# Reading the interface between a minibinder and a cupin protein

A tryptophan on a loop, with other aromatic side chains nearby, marks this site on a cupin domain-containing protein from Hyphomicrobiales. Facing it is a helical minibinder of 80 residues. Every structure and outcome here is computed, and none rests on a binding measurement.

Target sequence: MYPINYSKFAYYKIDNDDLDSVEPKPIDFLGGGLHRMVGVGIEEPCCQVVFEDFFPGHEYKWTTWVDQLDFVTSGKAEITFYQPPSLEEKRTVLVEAPCIYLIPRGTPLVWKVIGDEVFRHFSFDVPHPQFPSDLAKSVKAKRAAAK

Starting binder: KFITKADVVKMYLYVSEKYGSKAGKKVAEKVIRFLILLGLLDLYGKLSEEEEKELYEVMDEAKELVDKYDNLDDFKALFN

Predicted starting complex, target first:
């Protein structure tokens, strides 16, 4: 069953100038490398989309809490991750534009931009139907019960 | 509405600009760790004993930090 919060129709015509016009900034929790992003008007309960650049030499560690589908339009990256659910198998994958890949939620990874091109992608984030507010309520109830 | 990496970046930049880079870093770190632990709980149905203790601690810390700043309504909703 899909979430009870219904999404609206949304549309974005791809325009590189929307992102090219944004000044890159270092983001501390993304390894301090230069990053820029712009919203594309798709922020719905079922999916949120952002248009992002990660600049050459950028490397950061991350763990996803939503499923993330990326459509890469420029550049290449090396993704090193531990395969869920066991997290025992370490893999490294080279992703190169144009491509699409999925990072399932709960995947610990190291993201590394390779080469001299900006790594440009659309990130499509899809939540679990009850995340995060329903999970936060569940945590609160469990905490109270553990008395 | 759910919280994404992009939402955390926006919040980090806002808090950093208005309240200083140390403030932005601290609130982002605690919110990120809270969301990661919630995501793991969602995925696996349970956490280890150590992760569960951390979840309660970081939940309290993240709530305190998020409550401290203006215009974080989406993030404050995480704790309602």
């Amino acid at each position: 069953m899909y979430p009870i919060n219904y999404s609206k129709f949304a549309y974005y015509k791809i325009d590189n100038d929307d992102l090219d016009s944004v000044e890159p900034k270092p983001i501390d929790f993304l390894g301090g490398g230069l990053h820029r992003m712009v919203g594309v008007g798709i922020e719905e309960p079922c999916c949120q989309v952002v248009f992002e650049d990660f600049f050459p030499g950028h490397e950061y560690k991350w763990t996803t809490w939503v499923d993330q589908l990326d459509f890469v339009t420029s550049g290449k990256a090396e993704i090193t991750f531990y395969q869920p659910p066991s997290l025992e198998e370490k893999r490294t994958v080279l992703v190169e534009a144009p491509c699409i890949y999925l990072i399932p939620r709960g995947t610990p990874l190291v993201w590394k931009v390779i080469g001299d091109e900006v790594f440009r992608h659309f990130s499509f984030d899809v939540p679990h139907p009850q995340f995060p507010s329903d999970l936060a309520k569940s945590v609160k109830a469990k905490r109270a019960a553990a008395k | 509405k759910f919280i994404t990496k992009a939402d955390v970046v926006k919040m980090y930049l806002y808090v950093s600009e208005k309240y200083g880079s140390k403030a932005g870093k601290k609130v982002a770190e605690k919110v990120i760790r809270f969301l990661i632990l919630l995501g793991l709980l969602d995925l696996y149905g349970k956490l280890s004993e150590e992760e569960e203790k951390e979840l309660y601690e970081v939940m309290d810390e993240a709530k305190e930090l998020v409550d401290k700043y203006d215009n974080l309504d989406d993030f404050k909703a995480l704790f309602n």

Each design is built on the current lead, initially the starting binder, and compared with it. Residues belong to the binder unless assigned to the target.

## Design 1: F2W, D60Q and N80D

What follows from enlarging the ring at position 2, neutralizing position 60 and charging position 80?

Prediction: This design is expected to be a weaker binder, so the changes are dropped. Loop residue Trp2 hydrogen-bonds to the backbone of target Pro45 but loses target Cys47. Gln60, in helix 3, gives up the salt bridge to target Arg143, a plausible cost, while Asp80 makes no steady contact.

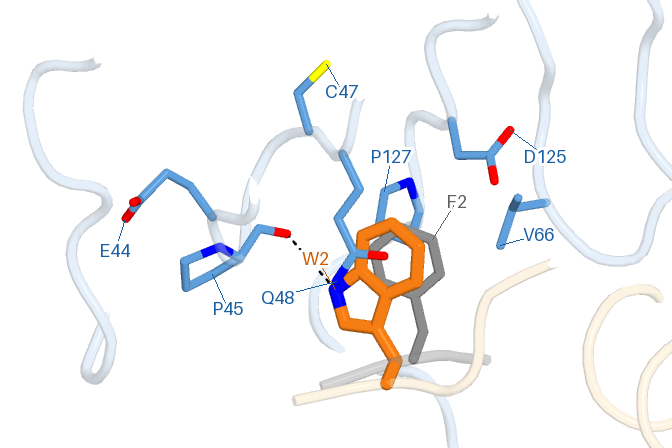
F2W near target Pro45, Cys47 and Gln48, with the old side chain gray, the new one orange and target residues blue. In every panel, a dashed line is a polar contact in that particular model; the text follows the consensus of the predictions, so the two can differ.

## Design 2: G39T

How does a small polar side chain fare in place of a helix 2 glycine?

Prediction: Binding is expected to stay about the same, and Gly39 remains. Thr39 packs against target Trp65 and Arg105 and hydrogen-bonds to that tryptophan's backbone. Lost packing at Ile32 and Leu38 may offset these gains.

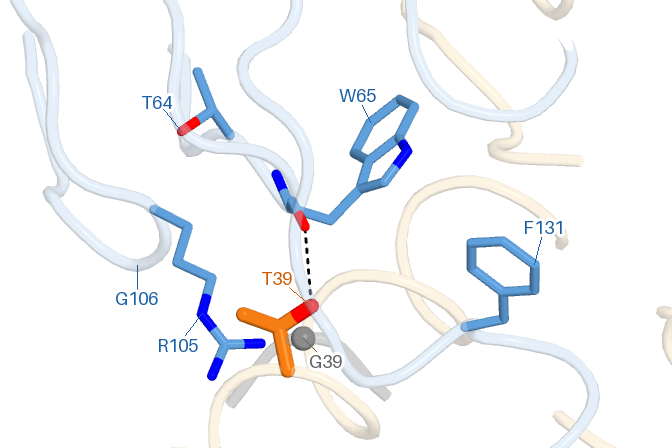
G39T beside target Trp65, Arg105 and Phe131.

## Design 3: G39E and Y56Q

What about an acid at position 39, together with glutamine in helix 3?

Prediction: The pair is predicted to bind more weakly and is discarded. Glu39 forms a salt bridge with target Arg105, but Gln56 loses the tyrosine's packing against target Val139 and Arg143. Leu38 also loses contact, so the new charge pair may not repay the lost nonpolar surface.

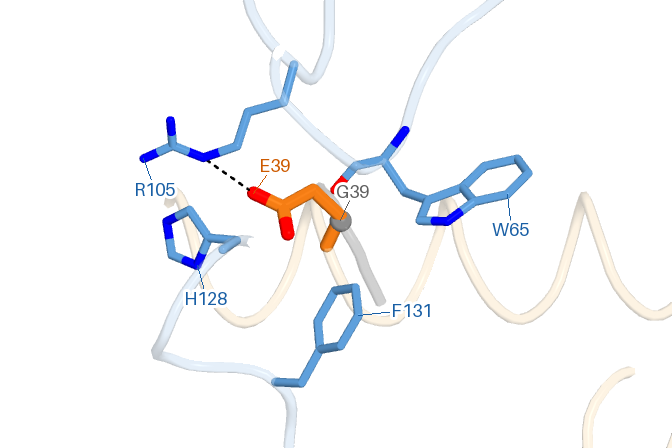
G39E among target Trp65, Arg105 and His128.

## Design 4: I32T

What happens when a helix 2 isoleucine becomes smaller and more polar?

Prediction: The design is predicted to bind more tightly and becomes the current lead. Ile32 touches target Phe29, Trp62 and Trp65, whereas Thr32 keeps only target Trp62. Elsewhere, Phe2 and Phe34 gain packing while Ala6 and Leu38 lose some. The contacts do not readily explain the gain.

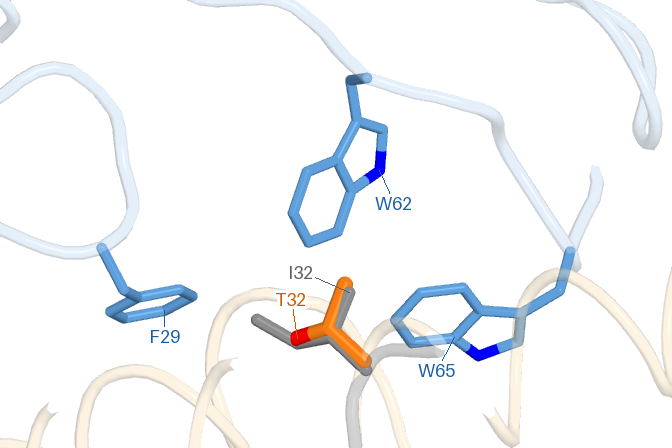
I32T facing target Phe29, Trp62 and Trp65.

## Design 5: F2Y, K10I and T32Y

How do two tyrosines and a helix 1 isoleucine affect binding?

Prediction: A much weaker binder is expected, and none of the changes stays. Tyr2 loses the phenylalanine's contacts with target Cys47, Val66 and Asp125. Ile10 packs against target Met37, which lysine only grazes, and Tyr32 adds target Thr63 and Trp65. The added bulk may shift the binder, but no single change can be blamed.

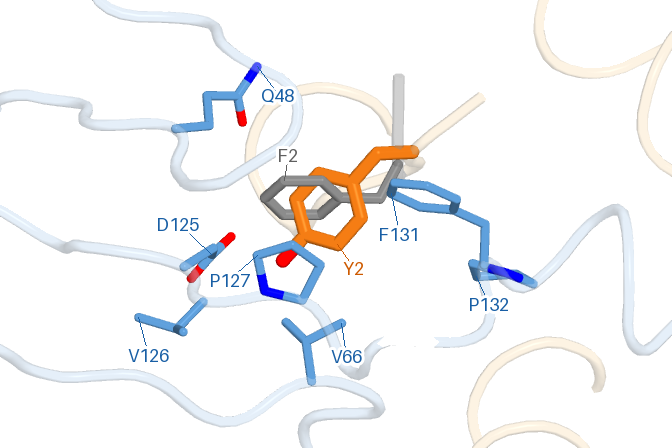
F2Y near target Gln48, Val66, Pro127 and Phe131.

## Design 6: V9Q

What does glutamine do in place of a helix 1 valine?

Prediction: This design is predicted to bind far more weakly, so Val9 stays. Valine nestles against target Ile27, Phe29 and Met37, while glutamine merely brushes the area. A long, polar side chain probably suits this greasy patch poorly.

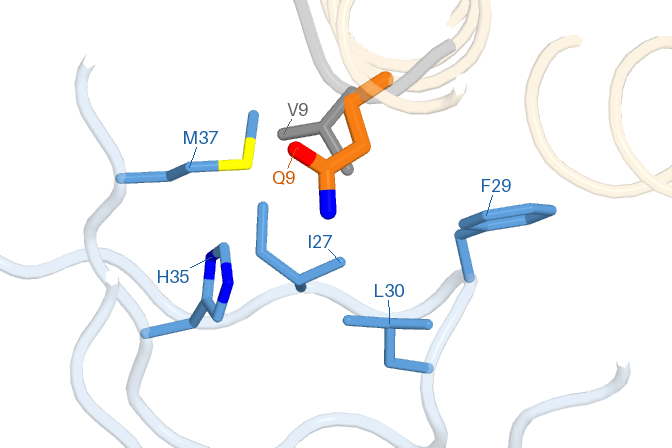
V9Q at target Ile27, Phe29 and Met37.

## Design 7: F2Y and D42E

What if tyrosine at position 2 accompanies a longer acid in helix 2?

Prediction: The result is expected to be a weaker binder and is set aside. Tyr2 again loses much of the phenylalanine's packing, perhaps because its hydroxyl fits poorly. Glu42 makes a salt bridge to target Arg105 but gives up the aspartate's hydrogen bond to target His128. Either loss could matter.

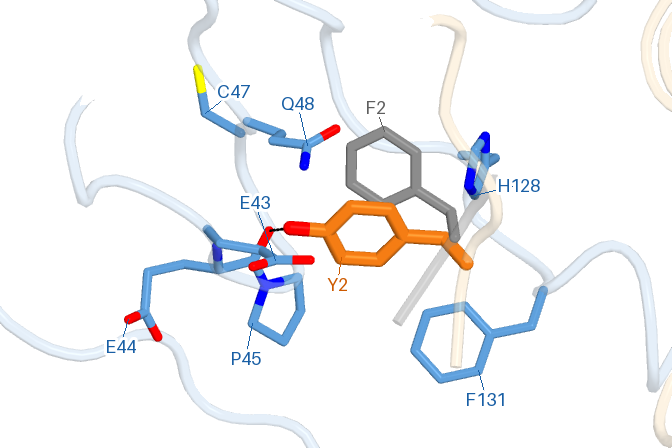
F2Y near target Cys47, Gln48 and Phe131.

## Design 8: L43A and N80D

What comes of trimming a helix 2 leucine and making the last residue acidic?

Prediction: The pair is predicted to bind more tightly, and both changes enter the current lead. Ala43 still packs against target Arg105, while nearby Leu38, Leu40 and Leu41 gain contacts, suggesting that the helix settles closer. Asn80 only grazes target Lys137, whereas Asp80 makes a backbone hydrogen bond with target Lys140. The credit cannot be divided.

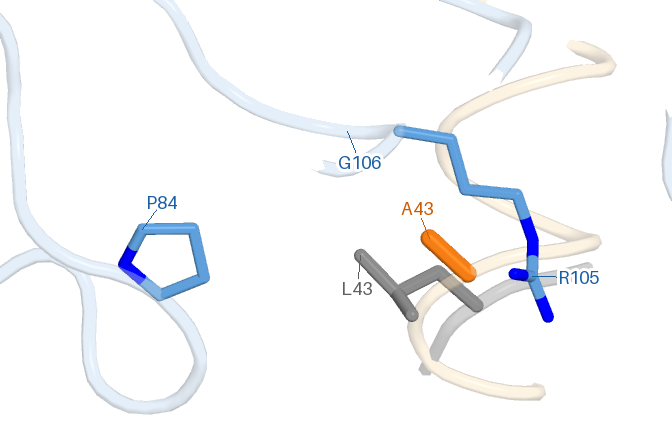
L43A beside target Pro84, Arg105 and Gly106.

## Design 9: K1M and V9Q

How does glutamine at position 9 fare alongside an N-terminal methionine?

Prediction: This is expected to be a far weaker binder, and neither change is kept. Met1 trades the lysine's hydrogen bond to target Gln48 for contact with target Ser133. Gln9 now keeps the valine's partners and hydrogen-bonds to target His35. Even so, design 6 suggests that glutamine is costly here.

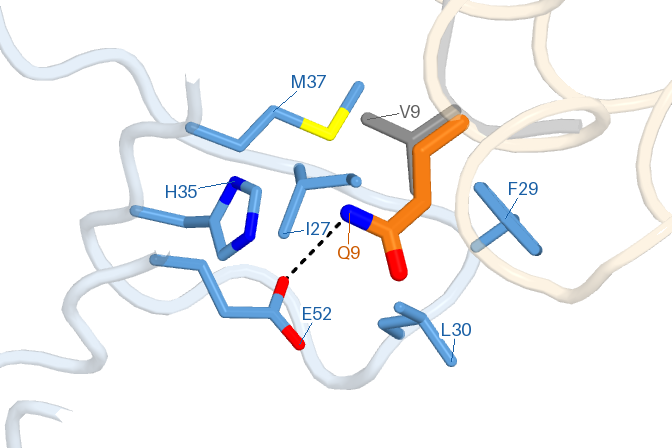
V9Q among target Ile27, Phe29, His35 and Met37.

## Design 10: Y44Q

What is the effect of swapping a helix 2 tyrosine for an amide?

Prediction: Little difference in binding is expected, and Tyr44 remains. Tyrosine packs against target Pro85, Leu87 and Gly106 and hydrogen-bonds to that glycine's backbone. Gln44 both packs and hydrogen-bonds at target Pro85, which apparently serves about as well.

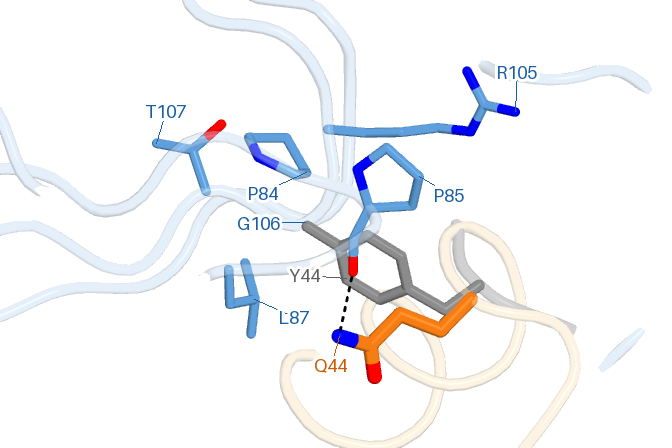
Y44Q near target Pro85, Leu87 and Gly106.

## Design 11: T4S, S21R and L35M

What do a smaller loop residue, an arginine and a methionine do together?

Prediction: A stronger binder is expected, and all three changes join the current lead. Ser4 replaces packing against target Gln48 and Asp125 with a hydrogen bond to that glutamine. In helix 2, Arg21 forms a salt bridge to target Asp28, where serine has no steady contact. Met35 keeps the leucine's partners, target Trp65, Phe131 and Pro132. The new polar links may help, though none is tested alone.

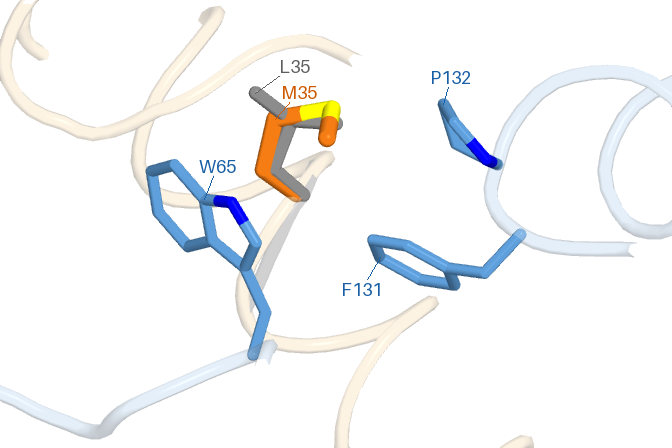
L35M against target Trp65, Phe131 and Pro132.

## Design 12: F79R

How does arginine perform in place of a helix 4 phenylalanine?

Prediction: The design is predicted to bind more weakly, so Phe79 stays. Its backbone hydrogen bond to target Lys140 disappears, as does the packing of Leu78 against target Pro132. The ring may help position this end of the binder.

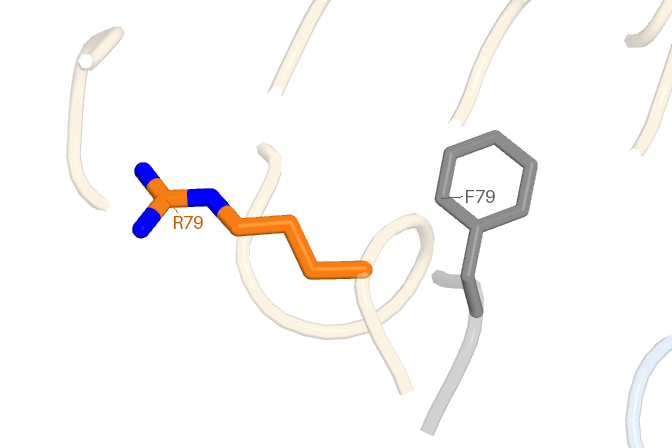
F79R, with no target residue close enough to be drawn.

## Design 13: D80W

What does a large aromatic residue do at the C-terminus?

Prediction: Binding is predicted to be essentially unchanged, and Asp80 is retained. In these models both residues only skim target Lys140, so the side chain probably contributes little.

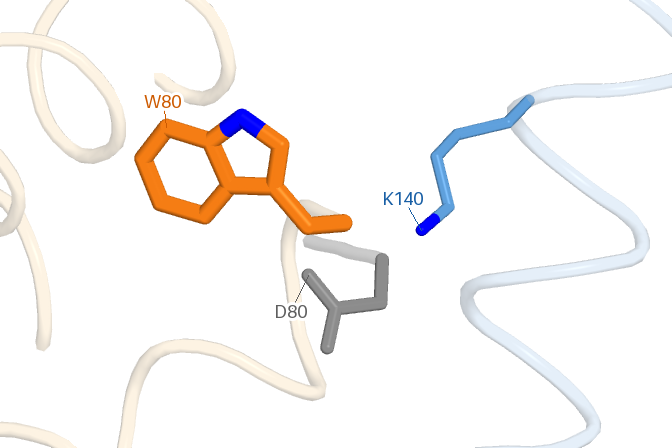
D80W near target Lys140.

## Design 14: R21H and T32E

What follows when helix 2 receives a histidine and a glutamate?

Prediction: This design is expected to be a weaker binder and goes no further. His21, shorter and largely uncharged, loses the salt bridge to target Asp28. Glu32 leaves target Trp62 for target Phe29 and Trp65, placing a charge among aromatic rings. Both effects could contribute.

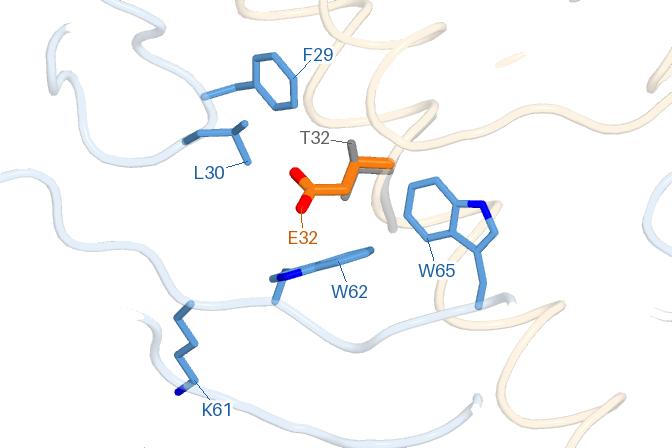
T32E among target Phe29, Trp62 and Trp65.

## Design 15: V8L and Y44V

What if a helix 1 valine grows while the tyrosine at position 44 shrinks?

Prediction: The combination is predicted to bind more weakly and is not adopted. Leu8 touches target Phe29 and Trp65, just as valine does. Val44 keeps only target Pro85 and, unlike Gln44, offers no replacement hydrogen bond. That may be the cost, though crowding by Leu8 remains possible.

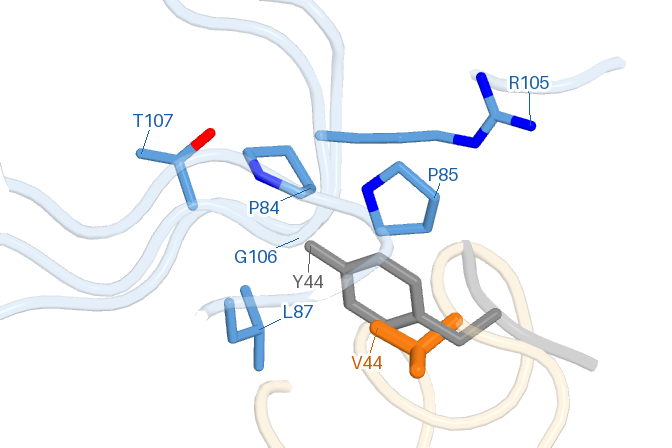
Y44V near target Pro85, Leu87 and Gly106.

## Design 16: I36Q and D42L

How does helix 2 respond when one position turns polar and another nonpolar?

Prediction: A weaker binder is expected, leaving the current lead in place. Gln36 retains the isoleucine's contacts with target Thr63 and Trp65. Leu42 still touches target His128 but cannot make the aspartate's hydrogen bond to it or its salt bridge to target Arg105, a likely source of the decline.

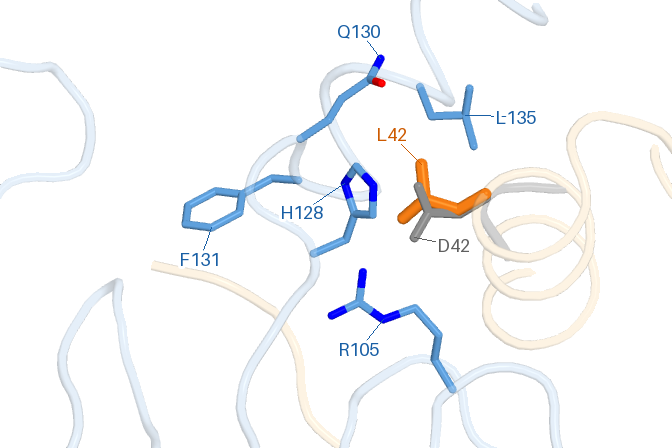
D42L beside target Arg105, His128 and Phe131.

## The final design

Design 11 is the best overall and is predicted to bind far more tightly than the starting binder. It carries T4S, S21R, I32T, L35M, L43A and N80D.

Final binder: KFISKADVVKMYLYVSEKYGRKAGKKVAEKVTRFMILLGLLDAYGKLSEEEEKELYEVMDEAKELVDKYDNLDDFKALFD

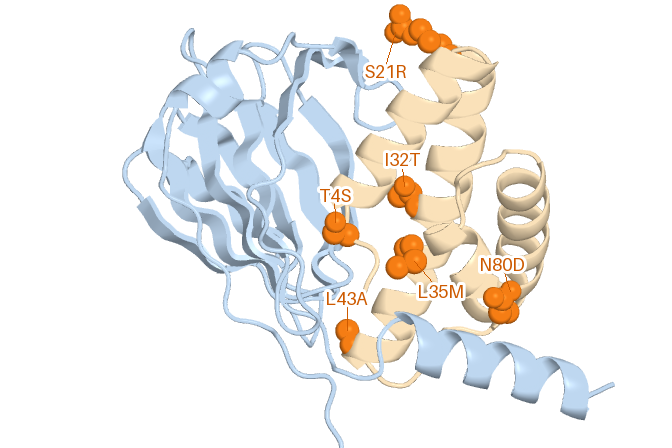
The final complex, with the target pale blue, the binder pale orange and side chains that differ from the start as orange spheres.

## What this target wants from a binder

The predictions favor nonpolar packing flanked by polar partners. The clearest single-change results support compact Val9 against target Ile27, Phe29 and Met37, threonine over isoleucine at position 32 beside target Trp62, and phenylalanine over arginine at position 79. Val8, Met35 and Ile36 cover target Trp65.

Evidence from combined changes is less certain. It favors Phe2 against target Cys47 and Val66, Arg21 opposite target Asp28, Asp42 between target Arg105 and His128, and Tyr56 and Asp60 at target Arg143. Small Ser4 and Ala43 also accompany predicted gains, while position 44 accepts tyrosine or glutamine and position 80 appears tolerant.

The models argue most strongly against glutamine at position 9. They also suggest avoiding larger rings at position 2, bulk or charge at position 32, and the removal of charged partners for target Asp28, Arg105 and Arg143.